Tuning an antibody Fv against a MoaD/ThiS family protein

The target, a MoaD/ThiS family protein from Hellea: MITILFFGNLGDIFPTMEISLPPSVITIEDLTLWLSENMFISEKTLLKKGNRISINKNIITGNVSLKDGDEIAFMSPLSGG

The starting antibody Fv: VH: EVQLLESGPELVRLGASVKVSCKASGYTFTTHAIYWVKQSHGKSLEWIGYIIAYFDVASYNQKFKGKATLTVDKSSSTAFMHLNSLTSEDSAVYYCARREVSEEKMGLKDYWGQGTSVTVSS VL: DIVMTQAAPSVPVTPGESVSISCRSSKSLLFEDGNTYLYWFLQRPGQSPQLLIYRNSNRASGVPDRFSGSGSGTAFTLRISKVEAEDVGVYYCMQTFEDSYTFGGGTKLDVK

Predicted starting complex, target first:
């Protein structure tokens, strides 16, 4: 079971998601493809320049492995209001 | 196995409404969006929109805003498309479909309903 | 809306030969992430469409390797090598670069 959080502009559209980790999803790149193709939560939106990804509250770069219990956050920059 | 079973053919009058159903089986309904495609005269395909069952959130091609409304019933694993104010240009075959990332090869696969013929008569 | 153009409504081919089907977009489909948001579908006579190629060059699960996609920016090609009788049907390109997804008009493959 993994938890997927959306913050900033993404959080205005998508609530928190809890899903069983599909066997085909091993890395963060696998997860973004899965979200894009299975749920139309577009990789273009998730990976837009300036967006960040954290796993268990640690900002990540590159293609990091996922495990059961992970908390993944997709974060868009907040506008200054 | 994964199936999407659409409701039967519809013959409807100008100005009426129609509701097409798409009953899903063989997978966890909430983990995949259902999308809808229109095919006029067996020629071109047009994207209508999709609905994310997990969130009950729909998105529409601009052309179909105000014409189509997408909903789901999670308890029956069924997606619905409602078309209002029907005209002859709404006569078409309407498909529901879904995609998945294949578990074995990380490739994409899709599944389509058999299509629902809607004929609008005066 | 991005206009997808398949200039040839039909392409004849002899079984065992190769064929290419072209598609052009009115706007580049290459995004900042390096992905090209172009898809190919086949609709065999009397059947629903099925996905053949996703993101320009990736074969869908179960699609034979005689099907390949290529292209850049605004010009795309589906190539079918060693065409078989069951390859008959209409081939559609589709873009998902913008939220209003659009299809090409289709190209019918006439297997002689």
């Amino acid at each position: 079971m993994i938890t997927i959080l959306f913050f900033g502009n993404l959080g205005d559209i998508f609530p928190t998601m809890e899903i069983s980790l599909p066997p085909s999803v091993i890395t963060i790149e696998d997860l973004t493809l899965w979200l894009s193709e299975n749920m139309f939560i577009s990789e273009k939106t998730l990976l837009k320049k300036g967006n960040r990804i954290s796993i268990n509250k640690n900002i990540i770069t590159g293609n990091v492995s996922l495990k059961d219990g992970d908390e993944i956050a997709f974060m868009s920059p907040l506008s200054g209001g | 196995e994964v199936q999407l079973l659409e409701s039967g053919p519809e013959l409807v009058r100008l100005g009426a409404s129609v509701k097409v159903s798409c009953k899903a089986s063989g997978y966890t309904f909430t983990t995949h969006a259902i999308y809808w495609v229109k095919q006029s005269h067996g020629k071109s395909l047009e994207w209508i929109g999709y609905i994310i069952a997990y969130f009950d959130v729909a998105s529409y091609n601009q052309k179909f805003k105000g014409k189509a409304t997408l909903t789901v019933d999670k308890s029956s694993s069924t997606a619905f498309m409602h078309l209002n104010s029907l005209t002859s240009e709404d006569s078409a075959v309407y498909y529901c479909a879904r995609r998945e990332v294949s578990e074995e090869k990380m490739g994409l696969k899709d599944y389509w309903g058999q299509g629902t013929s809607v004929t609008v008569s005066s | 809306d991005i206009v997808m153009t398949q200039a040839a409504p039909s392409v004849p081919v002899t079984p065992g030969e190769s064929v290419s089907i072209s598609c052009r977009s009115s706007k580049s489909l290459l995004f900042e992430d390096g992905n090209t948001y172009l898809y190919w579908f086949l609709q065999r006579p009397g059947q629903s469409p099925q996905l053949l190629i996703y993101r320009n060059s990736n074969r869908a699960s179960g699609v034979p390797d005689r099907f390949s996609g290529s292209g850049s920016g605004t010009a795309f090609t589906l190539r079918i090598s060693k065409v078989e009788a069951e390859d008959v049907g209409v081939y559609y390109c589709m873009q998902t670069f913008e939220d209003s997804y659009t299809f090409g008009g289709g190209t019918k493959l006439d297997v002689k």

Numbering runs sequentially along each chain and follows no antibody scheme. Antibody residues carry the prefix VH or VL, and residues without a prefix belong to the target. All structures and outcomes here are computational predictions, with no binding measurements behind them.

The site centers on a helical stretch bearing Trp34, Glu37, Asn38 and Met39, followed by Phe40 in a loop. In the starting model, VH Tyr35, VH Trp47, VH Tyr50 and VL Tyr101 surround Phe40. Glu37 forms salt bridges with VH Arg99 and VL Arg55 and a hydrogen bond with VL Tyr39, while Asn38 hydrogen-bonds to CDR-H1 and CDR-H3. On one flank, CDR-H2 covers a nonpolar patch around Phe14, Pro15 and Met17. On the other, VL meets the charged helical residues Glu43 and Lys44.

Round 1 combines VH Y35A in CDR-H1 with VH R99K in CDR-H3, and predicted binding is essentially unchanged. VH Tyr35 packs against Phe40, which the small alanine hardly reaches. VH Lys99 keeps the salt bridge to Glu37 and also leans on Phe40, and the pose shifts. The lysine may make up for some of the lost packing, but the two effects cannot be separated. The starting design stays.

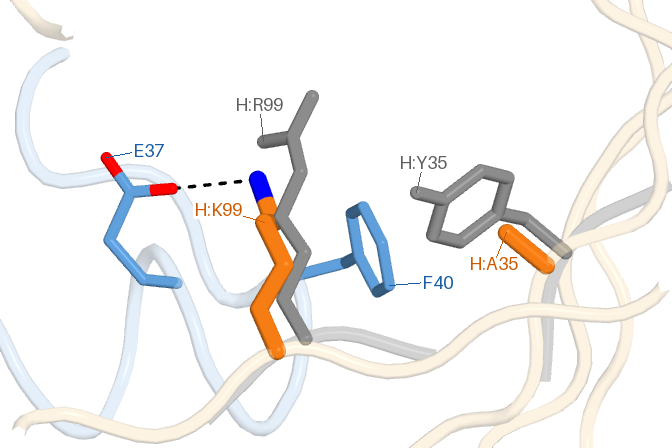
VH R99K and VH Y35A beside Glu37 and Phe40, with old side chains in gray, new ones in orange and target residues in blue. Only one of the repeated predictions is pictured each time, with dashes for its possible hydrogen bonds; a bond that most other predictions lack is treated as absent in the text.

Round 2 tries VH Y54K in CDR-H2, which performs about as well as the starting design in silico. The tyrosine lies against Met17 and Met39 and hydrogen-bonds to the backbone of Glu18, whereas lysine only grazes the methionines. VH Phe55 also loses Phe14. A new backbone hydrogen bond between VH Glu103 and Ser24 may offset these losses. The mutation is not kept.

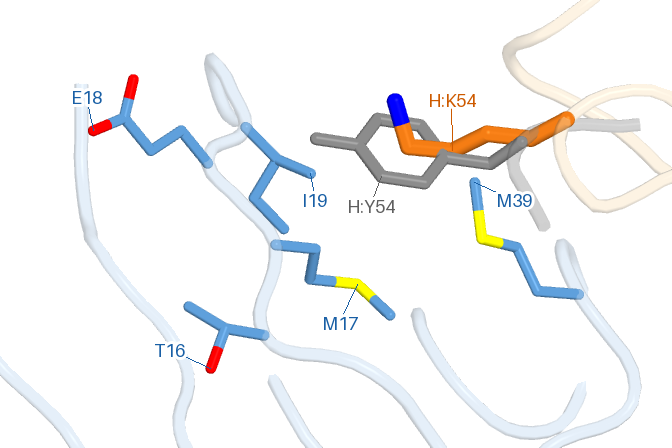
VH Y54K with the Thr16 to Ile19 segment and Met39.

Round 3 makes VL D33N in CDR-L1, a mutation predicted to strengthen binding. The aspartate holds a negative charge close to that of Glu43. Asparagine is nearly the same shape but is neutral and can donate a hydrogen bond, which it now does to Glu43. VL Asn35 and VL Tyr37 gain hydrogen bonds to the same glutamate, and the tyrosine packs against it too. Removing the repulsion probably lets the whole loop settle around the carboxylate. This becomes the best design so far.

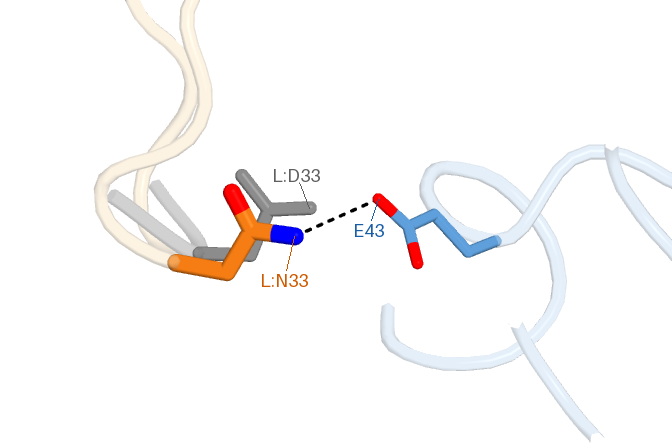
VL D33N next to Glu43.

Round 4 tests VH Y54V, with no appreciable effect on predicted binding. The short valine gives up Met17 and the Glu18 hydrogen bond and only brushes Met39. CDR-H3 again gains contacts, with VH Ser102 and VH Glu103 bonding to Ser24 and the latter resting on Pro22. As with lysine, a loss in one loop seems to be balanced in another. VH Tyr54 stays.

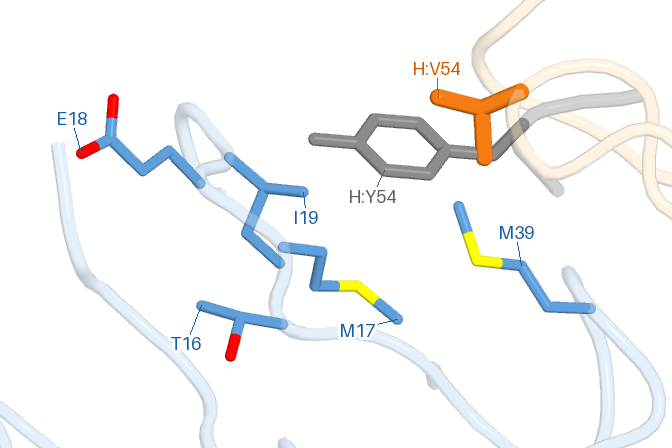
VH Y54V shown with Thr16, Met17, Glu18, Ile19 and Met39.

Round 5 pairs VH V57I in CDR-H2 with VL E32Y in CDR-L1, and the result outperforms the best design so far in silico. VH Val57 has no stable contact, and the longer isoleucine just reaches Ile13 and Pro15. VL Glu32 merely skims Lys49, whereas tyrosine packs against that lysine and hydrogen-bonds to the backbone of Leu47. An aromatic ring can lie well along a lysine's methylene chain, but this round does not show which mutation is responsible. Both are carried forward.

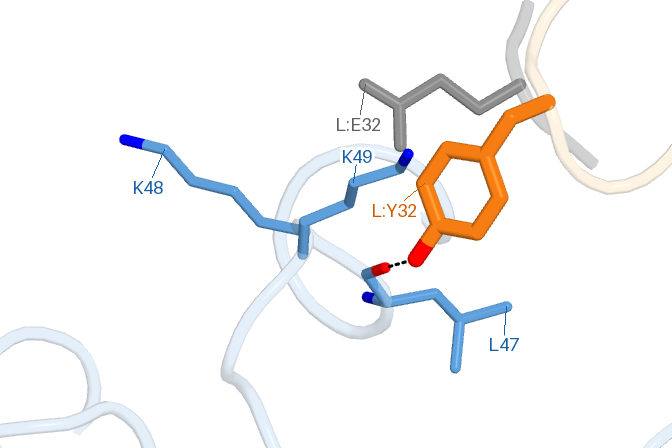
VL E32Y near Leu47, Lys48 and Lys49.

In round 6, VH Y54W is predicted to weaken binding. Tryptophan still covers Met17 and Met39, but it loses the Glu18 backbone hydrogen bond and the packing on Ile19 that the tyrosine has by now acquired. Elsewhere, VH Phe55 gains Ile41 and CDR-H3 gains Pro22 and Ser24. The missing hydrogen bond is not a sufficient explanation, since lysine and valine also lack it. The bulkier ring may fit less comfortably here, and it is discarded.

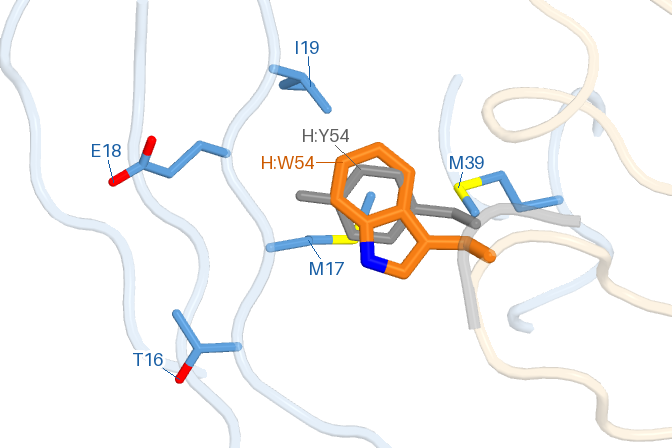
VH Y54W alongside Met39 and the stretch from Thr16 to Ile19.

Round 7 introduces VL F97Y in CDR-L3, and the variant is level with the best design so far in silico. Either ring packs against Lys44, and the added hydroxyl finds no target partner. VH Met106 picks up a contact with Ser24, to no evident advantage. The phenylalanine is retained.

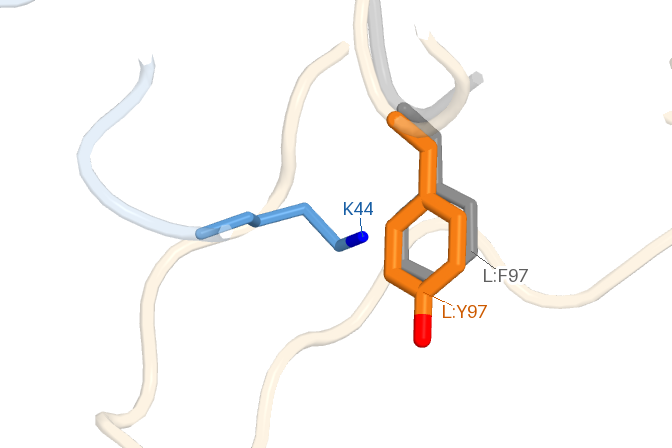
VL F97Y beside Lys44.

Round 8 changes adjacent residues with VH Y54I and VH F55V, and this design underperforms in silico. VH Ile54 keeps Met39 but loses Met17, Ile19 and the Glu18 hydrogen bond. VH Val55 holds Pro15 and Met17 but not Phe14. In CDR-H3, VH Val101 leaves Leu33, while VH Met106 gains Ser24 and Asp30. Replacing both rings with smaller branched side chains probably leaves the nonpolar patch poorly covered, although neither mutation can be blamed alone. Both are dropped.

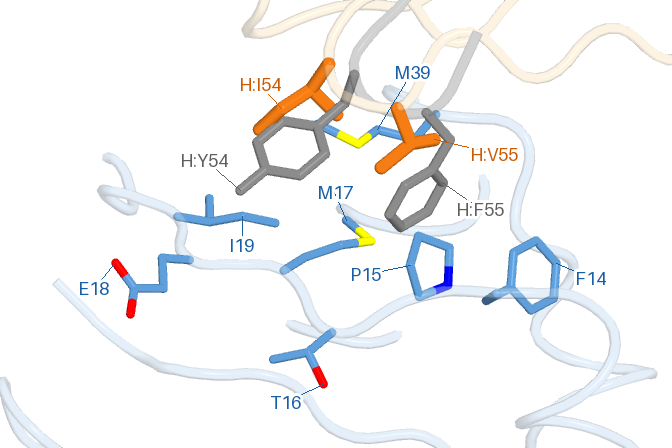
VH Y54I and VH F55V with the Phe14 to Ile19 segment and Met39.

With VH A53P in round 9, predicted binding holds steady. Neither alanine nor proline makes a lasting contact with the target from this CDR-H2 position, though VH Thr31 now packs against Trp34. The loop appears to tolerate the stiffer backbone without profiting from it, and the alanine remains.

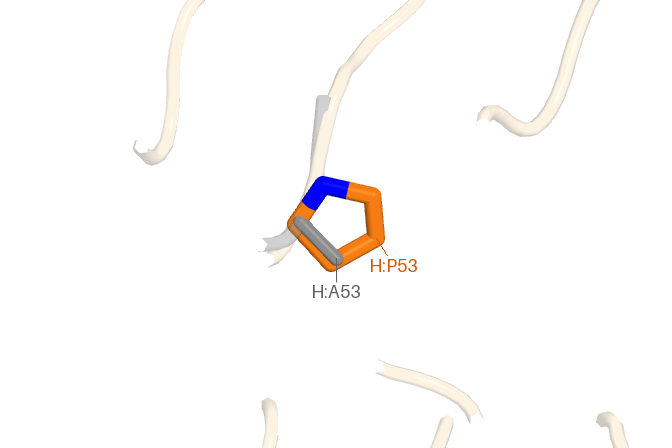
VH A53P, with no target residue near enough to be drawn.

Round 10 makes VH T31L in CDR-H1, which outperforms the best design so far in silico. In that design the threonine sits only loosely near Trp34, Asn38 and Met39. Leucine packs against Trp34, while VH His32 loses its packing on Asn38. A longer, wholly nonpolar side chain plausibly suits this hydrophobic surface better than a short polar one. The leucine is adopted.

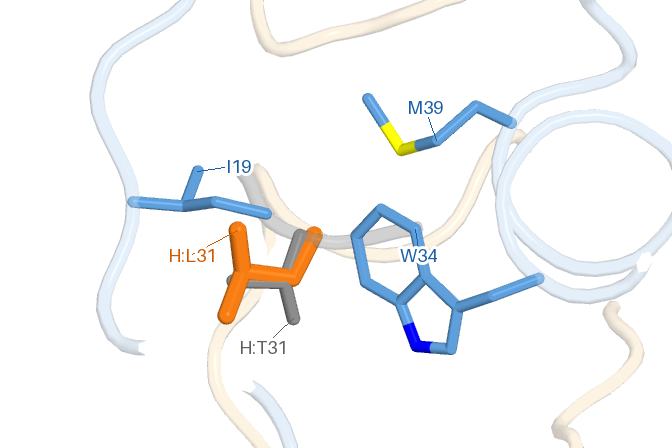
VH T31L among Ile19, Trp34 and Met39.

Round 11 tries VL T96N in CDR-L3, and the modelled binding barely moves. Both residues hydrogen-bond to Lys44 through their own backbone, so the side chain would be expected to matter little. VH Tyr50 loses a hydrogen bond that it has been making to the backbone of Phe40, at no clear cost. The threonine stays.

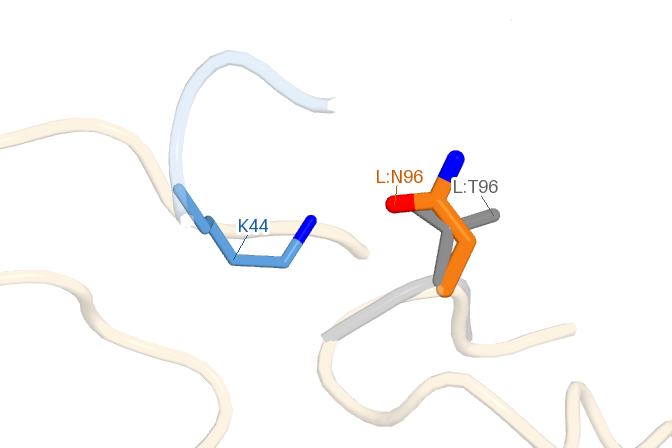
VL T96N close to Lys44.

Round 12 brings together VH Y50R in CDR-H2 and VH K105E in CDR-H3, and the pair is predicted to strengthen binding. Arginine does what the tyrosine did, packing against Phe40 and hydrogen-bonding to its backbone. VH position 105 has no persistent target contact as either lysine or glutamate. Around them, VH Ile52 gains Ile41 and VH Glu103 hydrogen-bonds to both the side chain and backbone of Ser24. VH Leu31 leaves Trp34, and VH Tyr54 loses Ile19 and Met39. The mutated residues' own contacts do not explain the gain, which may come from this wider rearrangement. Both mutations enter the best design so far.

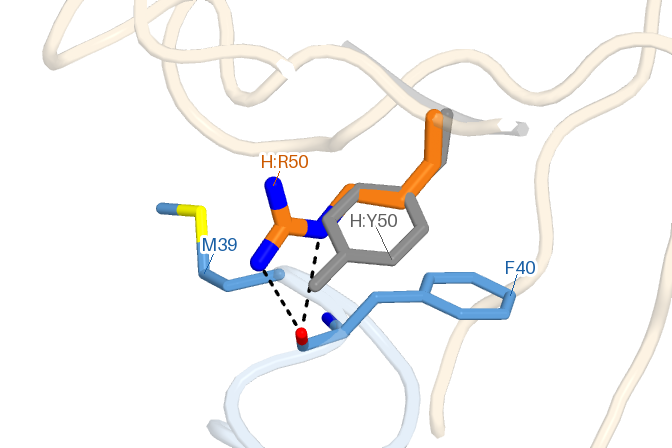
VH Y50R next to Met39 and Phe40.

Round 13 applies the reversion VL Y32E, which neither outperforms nor underperforms in silico. Glutamate gives up the Leu47 hydrogen bond and most of the contact with Lys49, and VL Phe97 loses a backbone hydrogen bond to Lys44. The tyrosine's contacts therefore seem dispensable in this background, a reason for caution in crediting it with the gain in round 5. With nothing gained by reverting, VL Tyr32 remains.

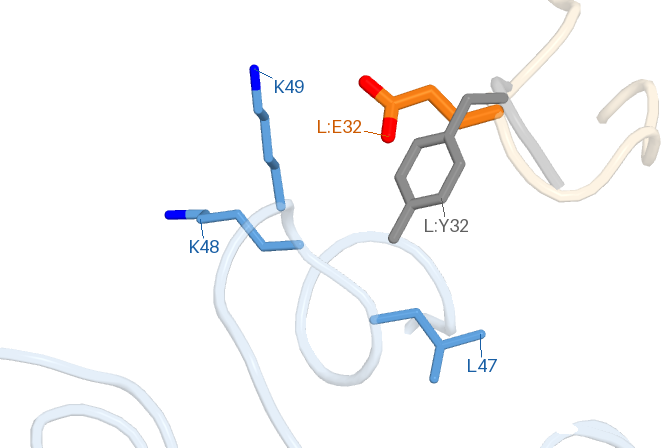
VL Y32E with Leu47, Lys48 and Lys49.

In round 14, VL T96Q leaves predicted binding much as it was. The threonine by now makes only glancing contact with Lys44, and glutamine is similarly marginal near Glu37 and Phe40. VH Arg99 gains packing on Glu37, while VL Phe97 loses its backbone hydrogen bond to Lys44. These small exchanges appear to cancel, and the mutation is set aside.

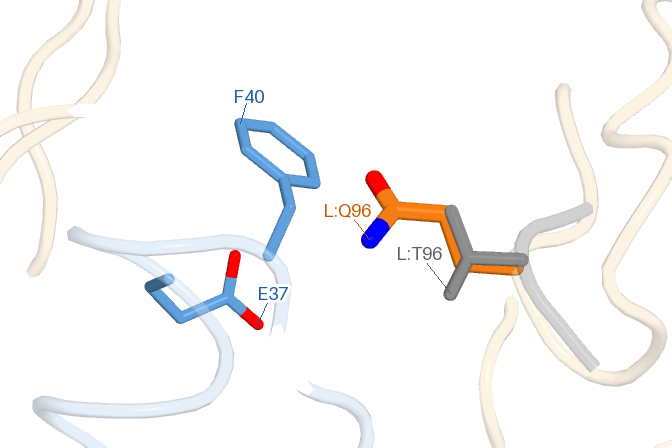
VL T96Q near Glu37 and Phe40.

Round 15 combines VH L31W with VL Y39H in CDR-L1, and binding is predicted to weaken sharply. VH Leu31 now rests on Ile19, and tryptophan extends that contact to Ser20, Pro22 and Trp34. VL Tyr39 packs against Glu37 and hydrogen-bonds to it, but the shorter histidine makes no stable target contact. VL Phe31 also loses Leu47. Losing a partner of the central glutamate is the likelier cause, though the large tryptophan could contribute despite its extra contacts. Neither is kept.

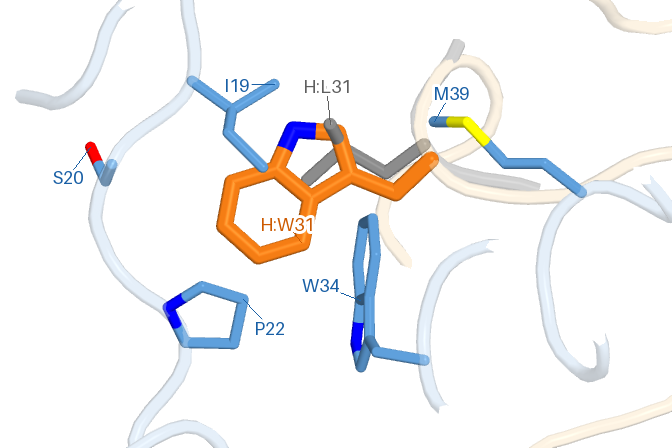
VH L31W with Ile19, Ser20, Pro22, Trp34 and Met39.

The best design overall is that of round 12, carrying VH T31L, VH Y50R, VH V57I, VH K105E, VL E32Y and VL D33N. It outperforms the starting design by a wide margin in silico, and its interface is predicted with confidence.

Its sequence: VH: EVQLLESGPELVRLGASVKVSCKASGYTFTLHAIYWVKQSHGKSLEWIGRIIAYFDIASYNQKFKGKATLTVDKSSSTAFMHLNSLTSEDSAVYYCARREVSEEEMGLKDYWGQGTSVTVSS VL: DIVMTQAAPSVPVTPGESVSISCRSSKSLLFYNGNTYLYWFLQRPGQSPQLLIYRNSNRASGVPDRFSGSGSGTAFTLRISKVEAEDVGVYYCMQTFEDSYTFGGGTKLDVK

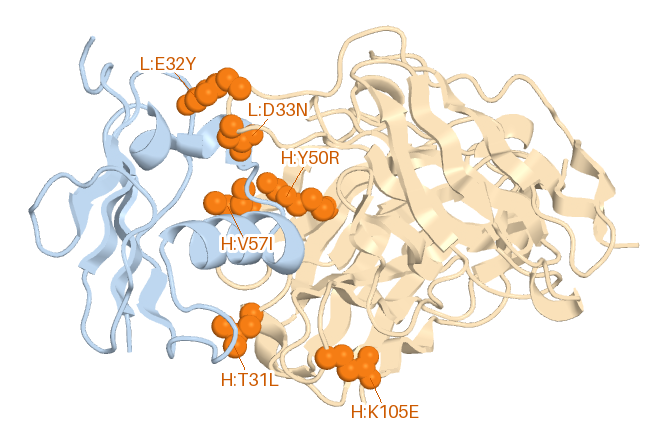
The final complex, with the target in pale blue, the antibody in pale orange and side chains that differ from the start as orange spheres.

For this target, the predictions favor a binder that encloses Phe40 with aromatic side chains, as VH Trp47 and VL Tyr101 do, with tyrosine or arginine at VH 50 reaching its backbone. They retain hydrogen bonds to Asn38 and surround Glu37 with positive charges at VH 99 and VL 55 and a tyrosine hydroxyl at VL 39. Near Glu43 they favor neutral hydrogen-bond donors, most clearly asparagine at VL 33. On the nonpolar flank they favor leucine at VH 31, near Ile19 and Trp34, and aromatic cover from VH 54 and VH 55 over Phe14, Pro15 and Met17, although lysine or valine alone is tolerated at VH 54. The mutations tried at VH 53, VL 96 and VL 97 make little predicted difference.

The predictions argue against an acidic side chain at VL 33 beside Glu43, tryptophan at VH 54, shrinking VH 54 and VH 55 together, and combining tryptophan at VH 31 with the loss of the tyrosine that holds Glu37.